The target was the exo-beta-D-glucosaminidase Ig-fold domain-containing protein from an unclassified Streptomyces, possibly just one domain of it.

Target sequence: MRSLGGLPDARLTVTALGRTRKGDREEARVRVGNRGRAVAAMTRLSLREARGGDRVLPTLYSDNYLWLLPGESRTVTLFWPRTAAHAGLTVRAEPFNGSPVSAGA

Starting binder, a nanobody numbered sequentially along its chain: QVQLAETGGGLVQPGGARTLSCAASESISSFNFMGWYRQAPGKPRELVAEISSDGTLFYGDSLKGRFTISRDNAANTVNLQMNNLAPEDTALYYCNAEIIVDGIQNPYWGQGTQVTVSS

The predicted pose of the binder on its target:
């Protein structure tokens, strides 16, 4: 596979599985699912502010840059420092080959 | 607001079968995805089965082959046929429906129906 530019667009979902507080940090679990017929290549996850879309930094991910076969899903845990500044948070899943999808964390 | 109502839960003996049904307050054709999740005590919520608006089916990794999801447009329900049930299938089963608007995923959840498999 020399080029990824020929891949059909992936179709992704993100499902929030729950949030917990662990000390000074928050933890969220999400399921990223490939609902299309194409592989979802190099899918980047990012935690973002719901307003403005700015990335929340630092954020740690149990896995990232996912390669998901059609019908496959992956559960990912996100950890980030607790802050009172965020009005709401989303997780954005952006594959190389397709449009990103965002869901509330 | 979209409302989802699960029915069909209860006690089942190991090896038994059961059909869960999810009725929606909106036409089921209006959702991008509908499906079933489950959560056993002390475990995270996990996908059981999902059907997309184009009819494509998705199953949880360990559940494929024993469970079948289907859509009944006339009854406006999404159904989960569960066969060969085992104690590890004991869980609260949730109906889920999702609408994606401009890349934003909007989920809806039912209250859940308990399935208990006891030996």
């Amino acid at each position: 596979m020399r080029s990824l530019g020929g891949l059909p667009d992936a179709r992704l979902t993100v499902t929030a599985l729950g949030r917990t507080r662990k000390g000074d940090r928050e933890e969220a679990r999400v399921r990223v699912g490939n609902r299309g017929r194409a592989v979802a290549a190099m899918t980047r996850l990012s935690l973002r502010e719901a307003r403005g879309g700015d990335r929340v930094l630092p954020t740690l991910y149990s896995d990232n840059y996912l390669w998901l076969l059609p019908g496959e899903s992956r559960t990912v845990t996100l950890f980030w420092p607790r802050t009172a500044a965020h009005a709401g948070l989303t997780v954005r899943a952006e594959p190389f080959n397709g449009s990103p999808v965002s869901a509330g964390a | 607001q979209v409302q989802l109502a699960e029915t069909g839960g209860g006690l089942v003996q190991p090896g038994g079968a059961r059909t869960l049904s999810c009725a929606a307050s909106e036409s089921i054709s209006s959702f991008n995805f509908m499906g079933w999740y489950r959560q056993a005590p002390g475990k995270p919520r996990e996908l059981v089965a999902e059907i997309s608006s184009d009819g494509t089916l998705f199953y949880g990794d360990s559940l494929k082959g024993r469970f079948t999801i289907s859509r009944d447009n006339a009854a406006n329900t999404v159904n989960l046929q569960m066969n060969n049930l085992a104690p590890e299938d004991t869980a609260l089963y949730y109906c889920n429906a999702e609408i994606i608007v401009d890349g934003i995923q909007n989920p809806y959840w039912g209250q859940g129906t308990q399935v208990t498999v006891s030996s």

Every structure and binding effect described here was computed, and none was measured.

The first mutant carried D54Y in the binder's CDR2, and its predicted affinity decreased relative to the starting design. A small acidic side chain had given way to a large, neutral aromatic one. Neither molecule could be placed reliably on the target, so there were no contacts to explain the difference. The starting design remained the incumbent, the best design so far.

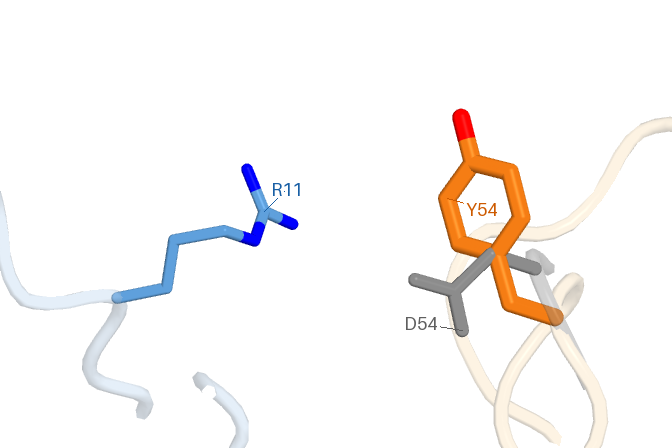
Close-up of D54Y with target Arg11, showing the old side chain in gray, the new one in orange and the target's residues in blue. The close-ups each come from a single predicted structure, whose polar contacts are dashed; the text counts only contacts that most of the models share.

The F33M mutant, altered in CDR1, probably bound the target worse than the incumbent. Methionine kept the position hydrophobic but replaced a flat ring with a flexible chain. The binding geometry was again uncertain both before and after, leaving the cause unknown, and Phe33 stayed.

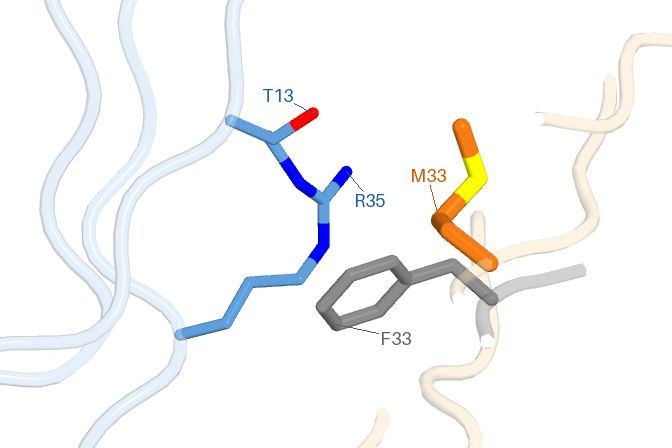
Close-up of F33M with target Thr13 and Arg35.

F58L, in CDR2, greatly strengthened predicted binding. With Phe58 the binder had no dependable placement; with Leu58 it had one, in which the leucine lay against target Arg35. An arginine has a hydrocarbon stem beneath its charged tip, and a compact aliphatic residue plausibly fitted beside it better than a rigid ring. This mutant became the incumbent.

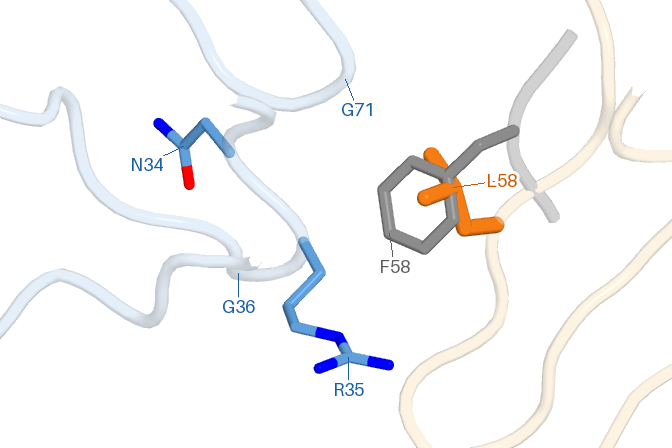
Close-up of F58L with target Asn34, Arg35, Gly36 and Gly71.

For Q105Y, in CDR3, computed target affinity was far lower than the incumbent's. Binder Gln105 had rested against target Thr13 and Val14 and hydrogen-bonded to the Val14 backbone, while its own backbone paired with that of target Ser102. The tyrosine mutant had no well-defined position on the target. A ring probably could not reproduce the way a slender amide reached the backbone of a strand, and the mutation was dropped.

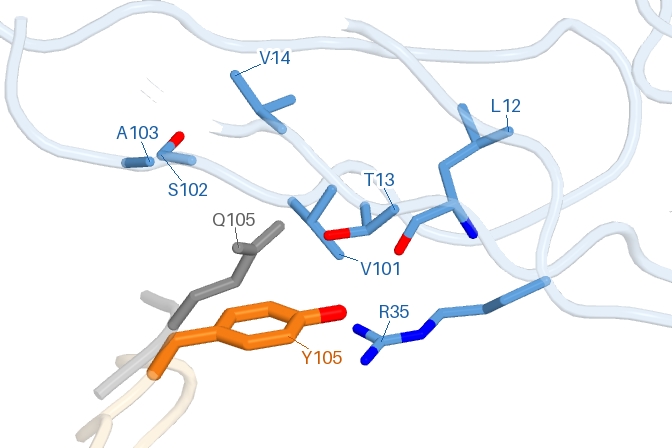
Close-up of Q105Y laid onto the earlier design's pose, with target residues including Thr13, Val14 and Ser102.

With F33D, the modelled complex seemed much more loosely bound. Binder Phe33 had leaned on target Arg35, and with aspartate there the model could no longer settle on an arrangement. An acid beside an arginine might have looked attractive, but this position apparently needed a broad contact surface more than a complementary charge. The incumbent was unchanged.

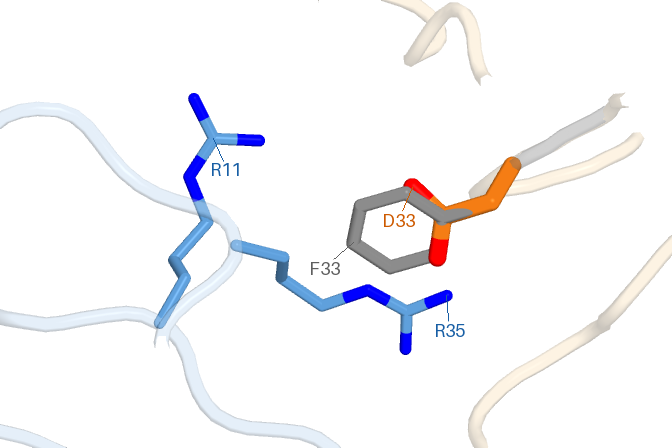
Close-up of F33D laid onto the earlier design's pose, with target Arg11 and Arg35.

Predicted binding after S52W+Q105F was far worse than that of the incumbent. In CDR2, Ser52 had hydrogen-bonded to target Arg11, while Gln105 had engaged target Thr13, Val14 and Ser102. Both polar residues became bulky aromatics, and no reliable complex emerged. The result echoed Q105Y, but the harm could not be divided between the two mutations. Neither was kept.

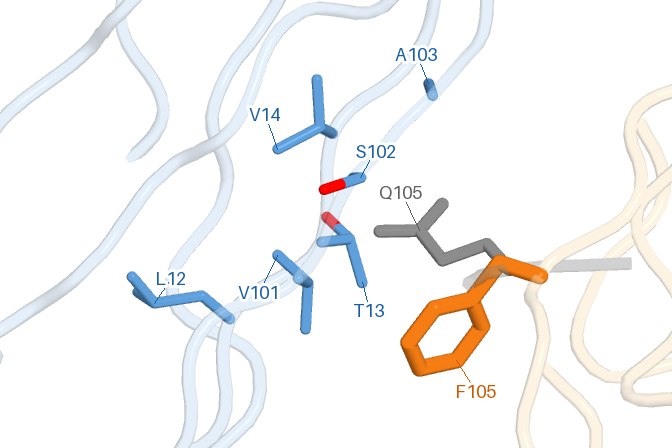
Close-up of the Q105F mutation with target residues including Thr13, Val14 and Ser102.

The next mutant carried T56D+Q105N, and its predicted affinity decreased sharply relative to the incumbent. Binder Thr56, in CDR2, had hydrogen-bonded to target Arg11 and Arg37 and also rested against Arg37. Aspartate offered charge but gave up threonine's methyl group, while asparagine shortened the reach of the amide at 105 toward the target's Val14 backbone. Either could have contributed to the uncertain placement that followed, and both were discarded.

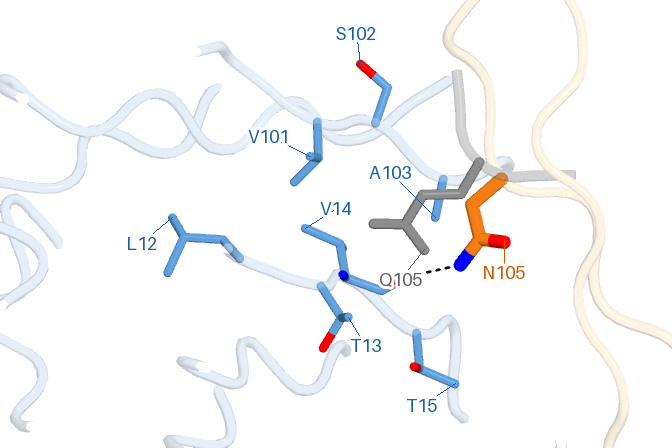
Close-up of the Q105N mutation with target residues including Thr13, Val14 and Ser102.

The L58D mutant probably bound the target worse, and Leu58 was retained. Where leucine had lain against target Arg35, aspartate formed a salt bridge with target Arg31 and a hydrogen bond to target Ser73, in a shifted pose. Binder Phe33, Tyr37 and Pro44 gained contacts with target Thr13, Thr15 and Arg29, respectively. However, binder Ser52 lost its hydrogen bond to target Arg11, and binder Thr56 lost its hold on target Arg37. The new contacts apparently did not repay those surrendered: a salt bridge had to be judged together with the whole interface that came with it.

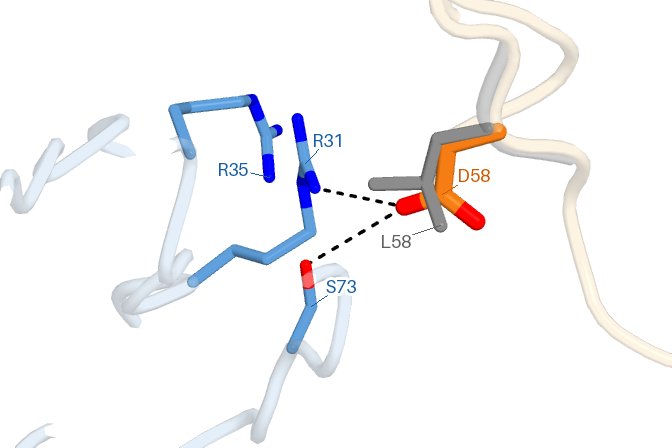
Close-up of L58D, with the old binder laid onto the new pose and target Arg31, Arg35 and Ser73 drawn.

L58W greatly weakened predicted binding. The leucine's contact with target Arg35 gave way to a complex that could not be modelled with any certainty. Phenylalanine and tryptophan had now both fared much worse than leucine, which suggested limited room for a ring, while aspartate suggested that being small was not enough. Leu58 stayed.

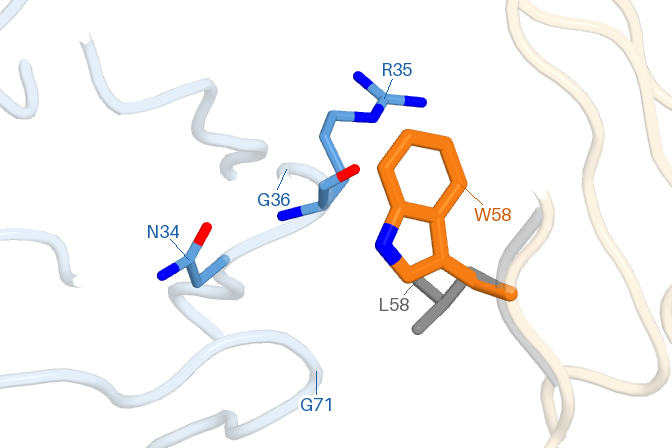
Close-up of L58W laid onto the earlier design's pose, with target Asn34, Arg35, Gly36 and Gly71.

For F33W+E98W, computed affinity was far lower than the incumbent's. Both binder positions had addressed target Arg35, Phe33 by lying against it and Glu98, in CDR3, through a salt bridge. The double mutant had no trustworthy placement. Crowding and the loss of the negative charge were both reasonable explanations, but this pair could not separate them, and it was set aside.

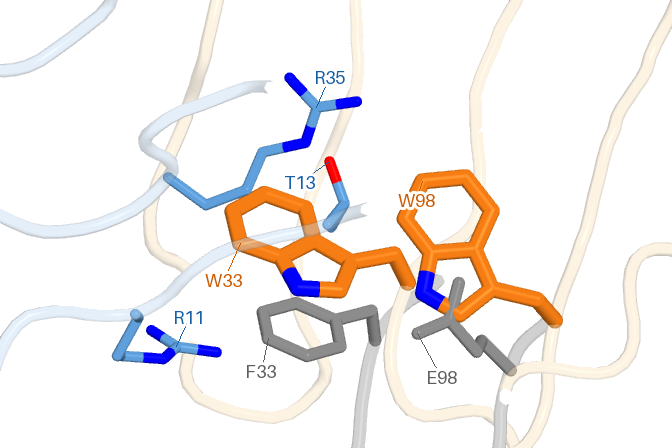
Close-up of F33W+E98W with target Arg11, Thr13 and Arg35.

With I104L, in CDR3, the modelled complex seemed much more loosely bound. Binder Ile104 had only grazed target Ser102, yet moving its branch point one carbon outward left the binding geometry unresolved. So slight a contact did not explain so large an effect. Ile104 was retained.

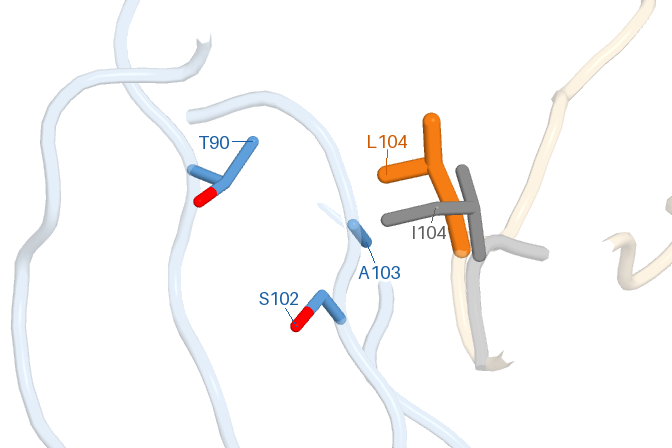
Close-up of I104L with target Thr90, Ser102 and Ala103.

Predicted binding after F33Y+E98L was far worse than that of the incumbent. Tyrosine preserved the ring that had met target Arg35, whereas leucine removed the carboxylate that had formed a salt bridge with it. No dependable complex was found. Chemistry made the lost charge the likelier culprit, although this mutant alone could not establish that, and the pair was rejected.

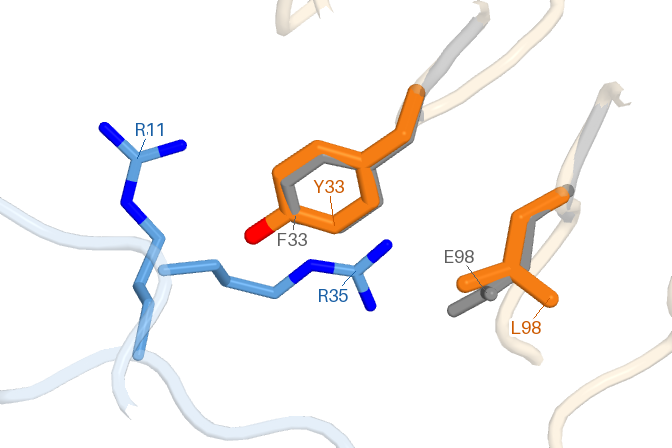
Close-up of F33Y+E98L laid onto the earlier design's pose, with target Arg11 and Arg35.

The next mutant carried F33Y alone, and its predicted affinity increased relative to the incumbent. Binder Tyr33 lay against target Arg35 as phenylalanine had, while binder Ser52 lost its hydrogen bond to target Arg11. These contacts did not account for the gain, although a ring against an arginine is a generally favorable pairing. The result did clarify the preceding mutant, which differed only by E98L: that mutation had been the damaging one. F33Y joined F58L in the new incumbent.

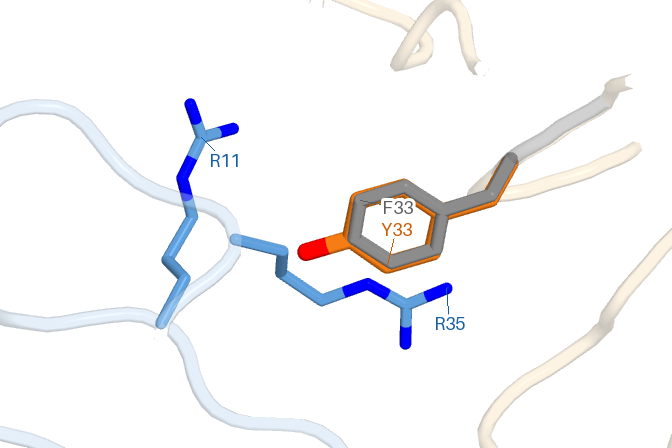
Close-up of F33Y with target Arg11 and Arg35.

The I104P mutant probably bound the target far worse. Isoleucine's glancing contact with target Ser102 was replaced by no clear binding arrangement at all. Proline restricts the backbone and lacks an amide hydrogen, so it may have disturbed the stretch of CDR3 where neighboring Gln105 paired with the target's backbone. The mutation was not carried forward.

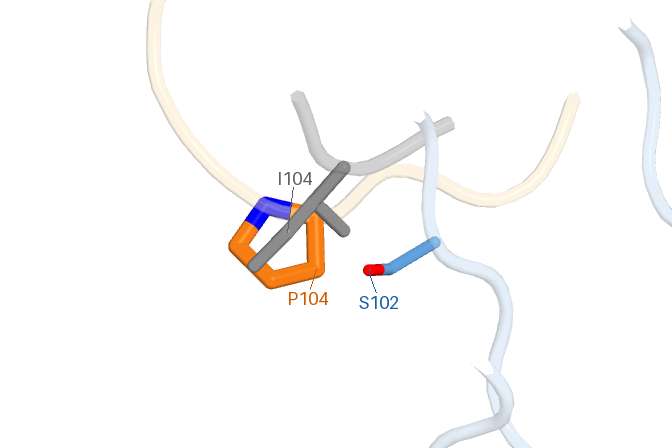
Close-up of I104P laid onto the earlier design's pose, with target Ser102.

T56R+E98I greatly weakened predicted binding. In this incumbent, Thr56 had hydrogen-bonded to target Arg11 and rested against target Arg37, and Glu98 had paired with target Arg35. The mutations added a positive charge and removed a negative one opposite an arginine-rich surface, and the binder's placement became uncertain. Electrostatic mismatch was a natural inference, though the share of each mutation was unknown. Both were dropped.

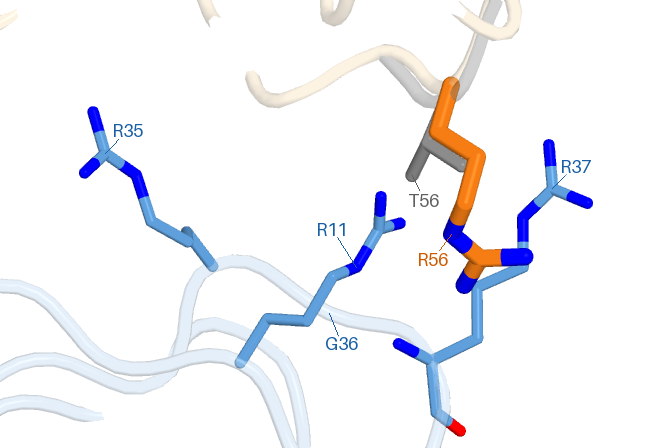
Close-up of the T56R mutation laid onto the earlier design's pose, with target Arg11, Arg35, Gly36 and Arg37.

For T56I+I104Y, computed affinity was higher than the incumbent's. Binder Ile56 gave up threonine's hydrogen bond to target Arg11 but still lay against target Arg37. Binder Tyr104 made substantial contact with target Ser102, which isoleucine had only brushed, while binder Gln105 no longer rested against target Val14. Better nonpolar contact may have outweighed these losses, but neither mutation was tested alone, so the credit belonged to the pair. Both entered the new incumbent.

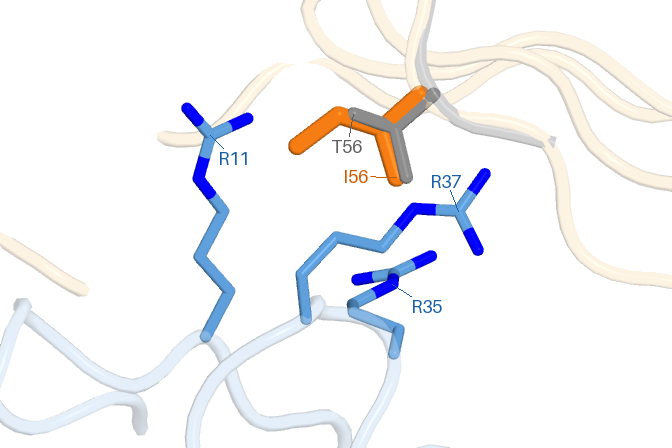
Close-up of the T56I mutation with target Arg11, Arg35 and Arg37.

With E98I alone, the modelled complex seemed much more loosely bound. The salt bridge from binder Glu98 to target Arg35 was no longer possible, and no reliable placement remained. Every mutant lacking this glutamate had fared badly, and here no second mutation clouded the comparison. The arginine apparently needed a charged partner at this position, which a hydrophobic side chain could not supply. Glu98 stayed.

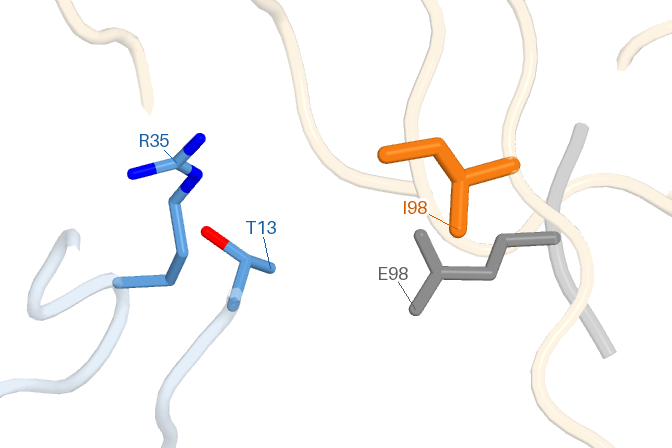
Close-up of E98I with target Thr13 and Arg35.

Predicted binding after Q105N alone was far worse than that of the incumbent. Binder Gln105 had hydrogen-bonded to target Thr13 and rested against Thr13 and Val101. Asparagine kept the hydrogen bonds to the backbones of target Val14 and Ser102, but exchanged those other contacts for one with target Ala103, and the pose shifted. Binder Tyr33 now met target Thr13, and binder Tyr37 met target Leu17 and hydrogen-bonded to Arg31. Meanwhile, target Arg35 lost its salt bridges to binder Glu50 and Glu98 and its contact with binder Leu58. Glutamine's extra methylene apparently let the binder reach the strands while still holding Arg35, and Gln105 was retained.

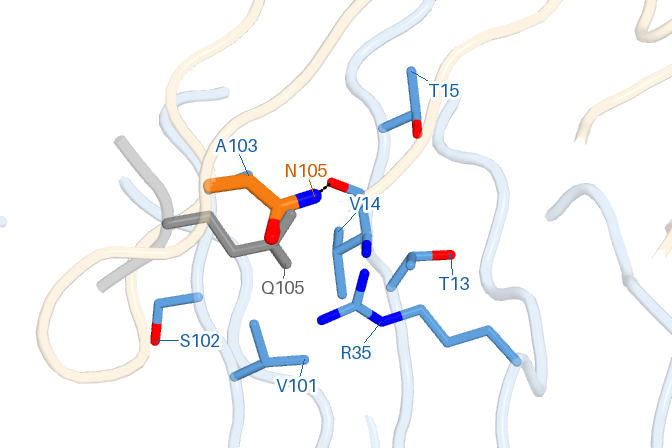
Close-up of Q105N with target residues including Thr13, Val14, Arg35, Val101, Ser102 and Ala103.

The mutant carrying Y33R+S52T had a predicted affinity far below the incumbent's. Binder Tyr33 had lain against target Arg35, while binder Ser52 had only just reached target Arg11. Afterward the complex had no well-defined geometry. Arginine facing arginine could have been repulsive, but threonine's added methyl group could not be ruled out as a cause. Neither mutation was kept.

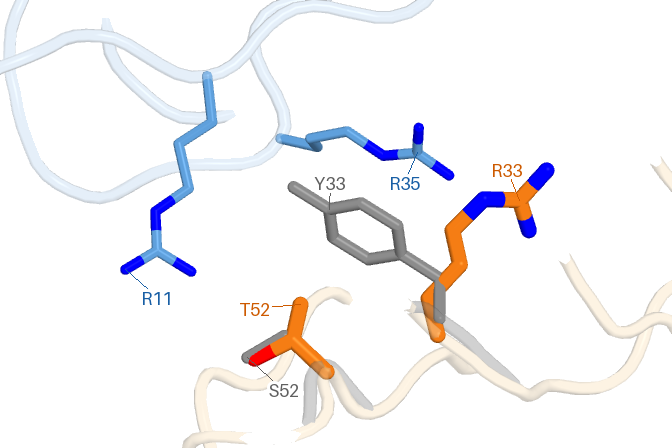
Close-up of Y33R+S52T laid onto the earlier design's pose, with target Arg11 and Arg35.

The best design overall therefore carried F33Y+T56I+F58L+I104Y. It was predicted to bind far better than the starting nanobody, and its interface was modelled with confidence.

Final sequence: QVQLAETGGGLVQPGGARTLSCAASESISSFNYMGWYRQAPGKPRELVAEISSDGILLYGDSLKGRFTISRDNAANTVNLQMNNLAPEDTALYYCNAEIIVDGYQNPYWGQGTQVTVSS

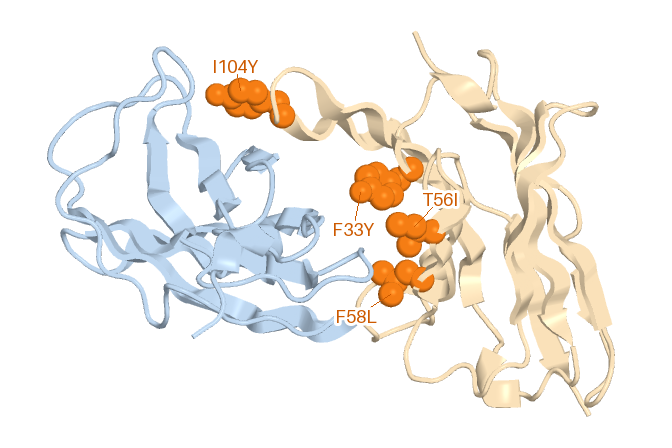
The whole final complex, with the target in pale blue, the binder in pale orange and the side chains that differ from the start as orange spheres.

The predictions favored, above all, a binder that surrounded target Arg35 with both charge and close-fitting surface. Binder Glu50 and Glu98 supplied salt bridges, Tyr33 an aromatic ring, and Leu58 a compact aliphatic side chain. On the target's nearby loops, Arg11 formed a salt bridge with binder Asp54, and Arg37 accepted the nonpolar surface of binder Ile56. Glu50 was never varied, so its importance rested on the modelled structure alone.

The predictions also favored a second anchor, formed by CDR3 against the target's strands. The backbones of binder Gly103 and Gln105 hydrogen-bonded to the backbone of target Ser102, and binder Tyr104 lay against that serine, although its benefit was seen only together with Ile56. Position 105 called for glutamine's long, neutral amide, which hydrogen-bonded to target Thr13 and the Val14 backbone while resting against Thr13 and Val101.

The changes the predictions disfavored were hydrophobic replacements for Glu98, rings at 58, a ring or a shorter amide at 105, leucine or proline at 104 and, on the weaker evidence of the starting design, methionine at 33 and tyrosine at 54. Added arginines at 33 and 56 fared badly too, though only in double mutants. Nor was this basic surface satisfied by acid placed just anywhere, since aspartate lowered predicted affinity at both 33 and 58. The favored binder kept its carboxylates where they reached the arginines' charged tips and supplied well-fitted aromatic or aliphatic surface beside them.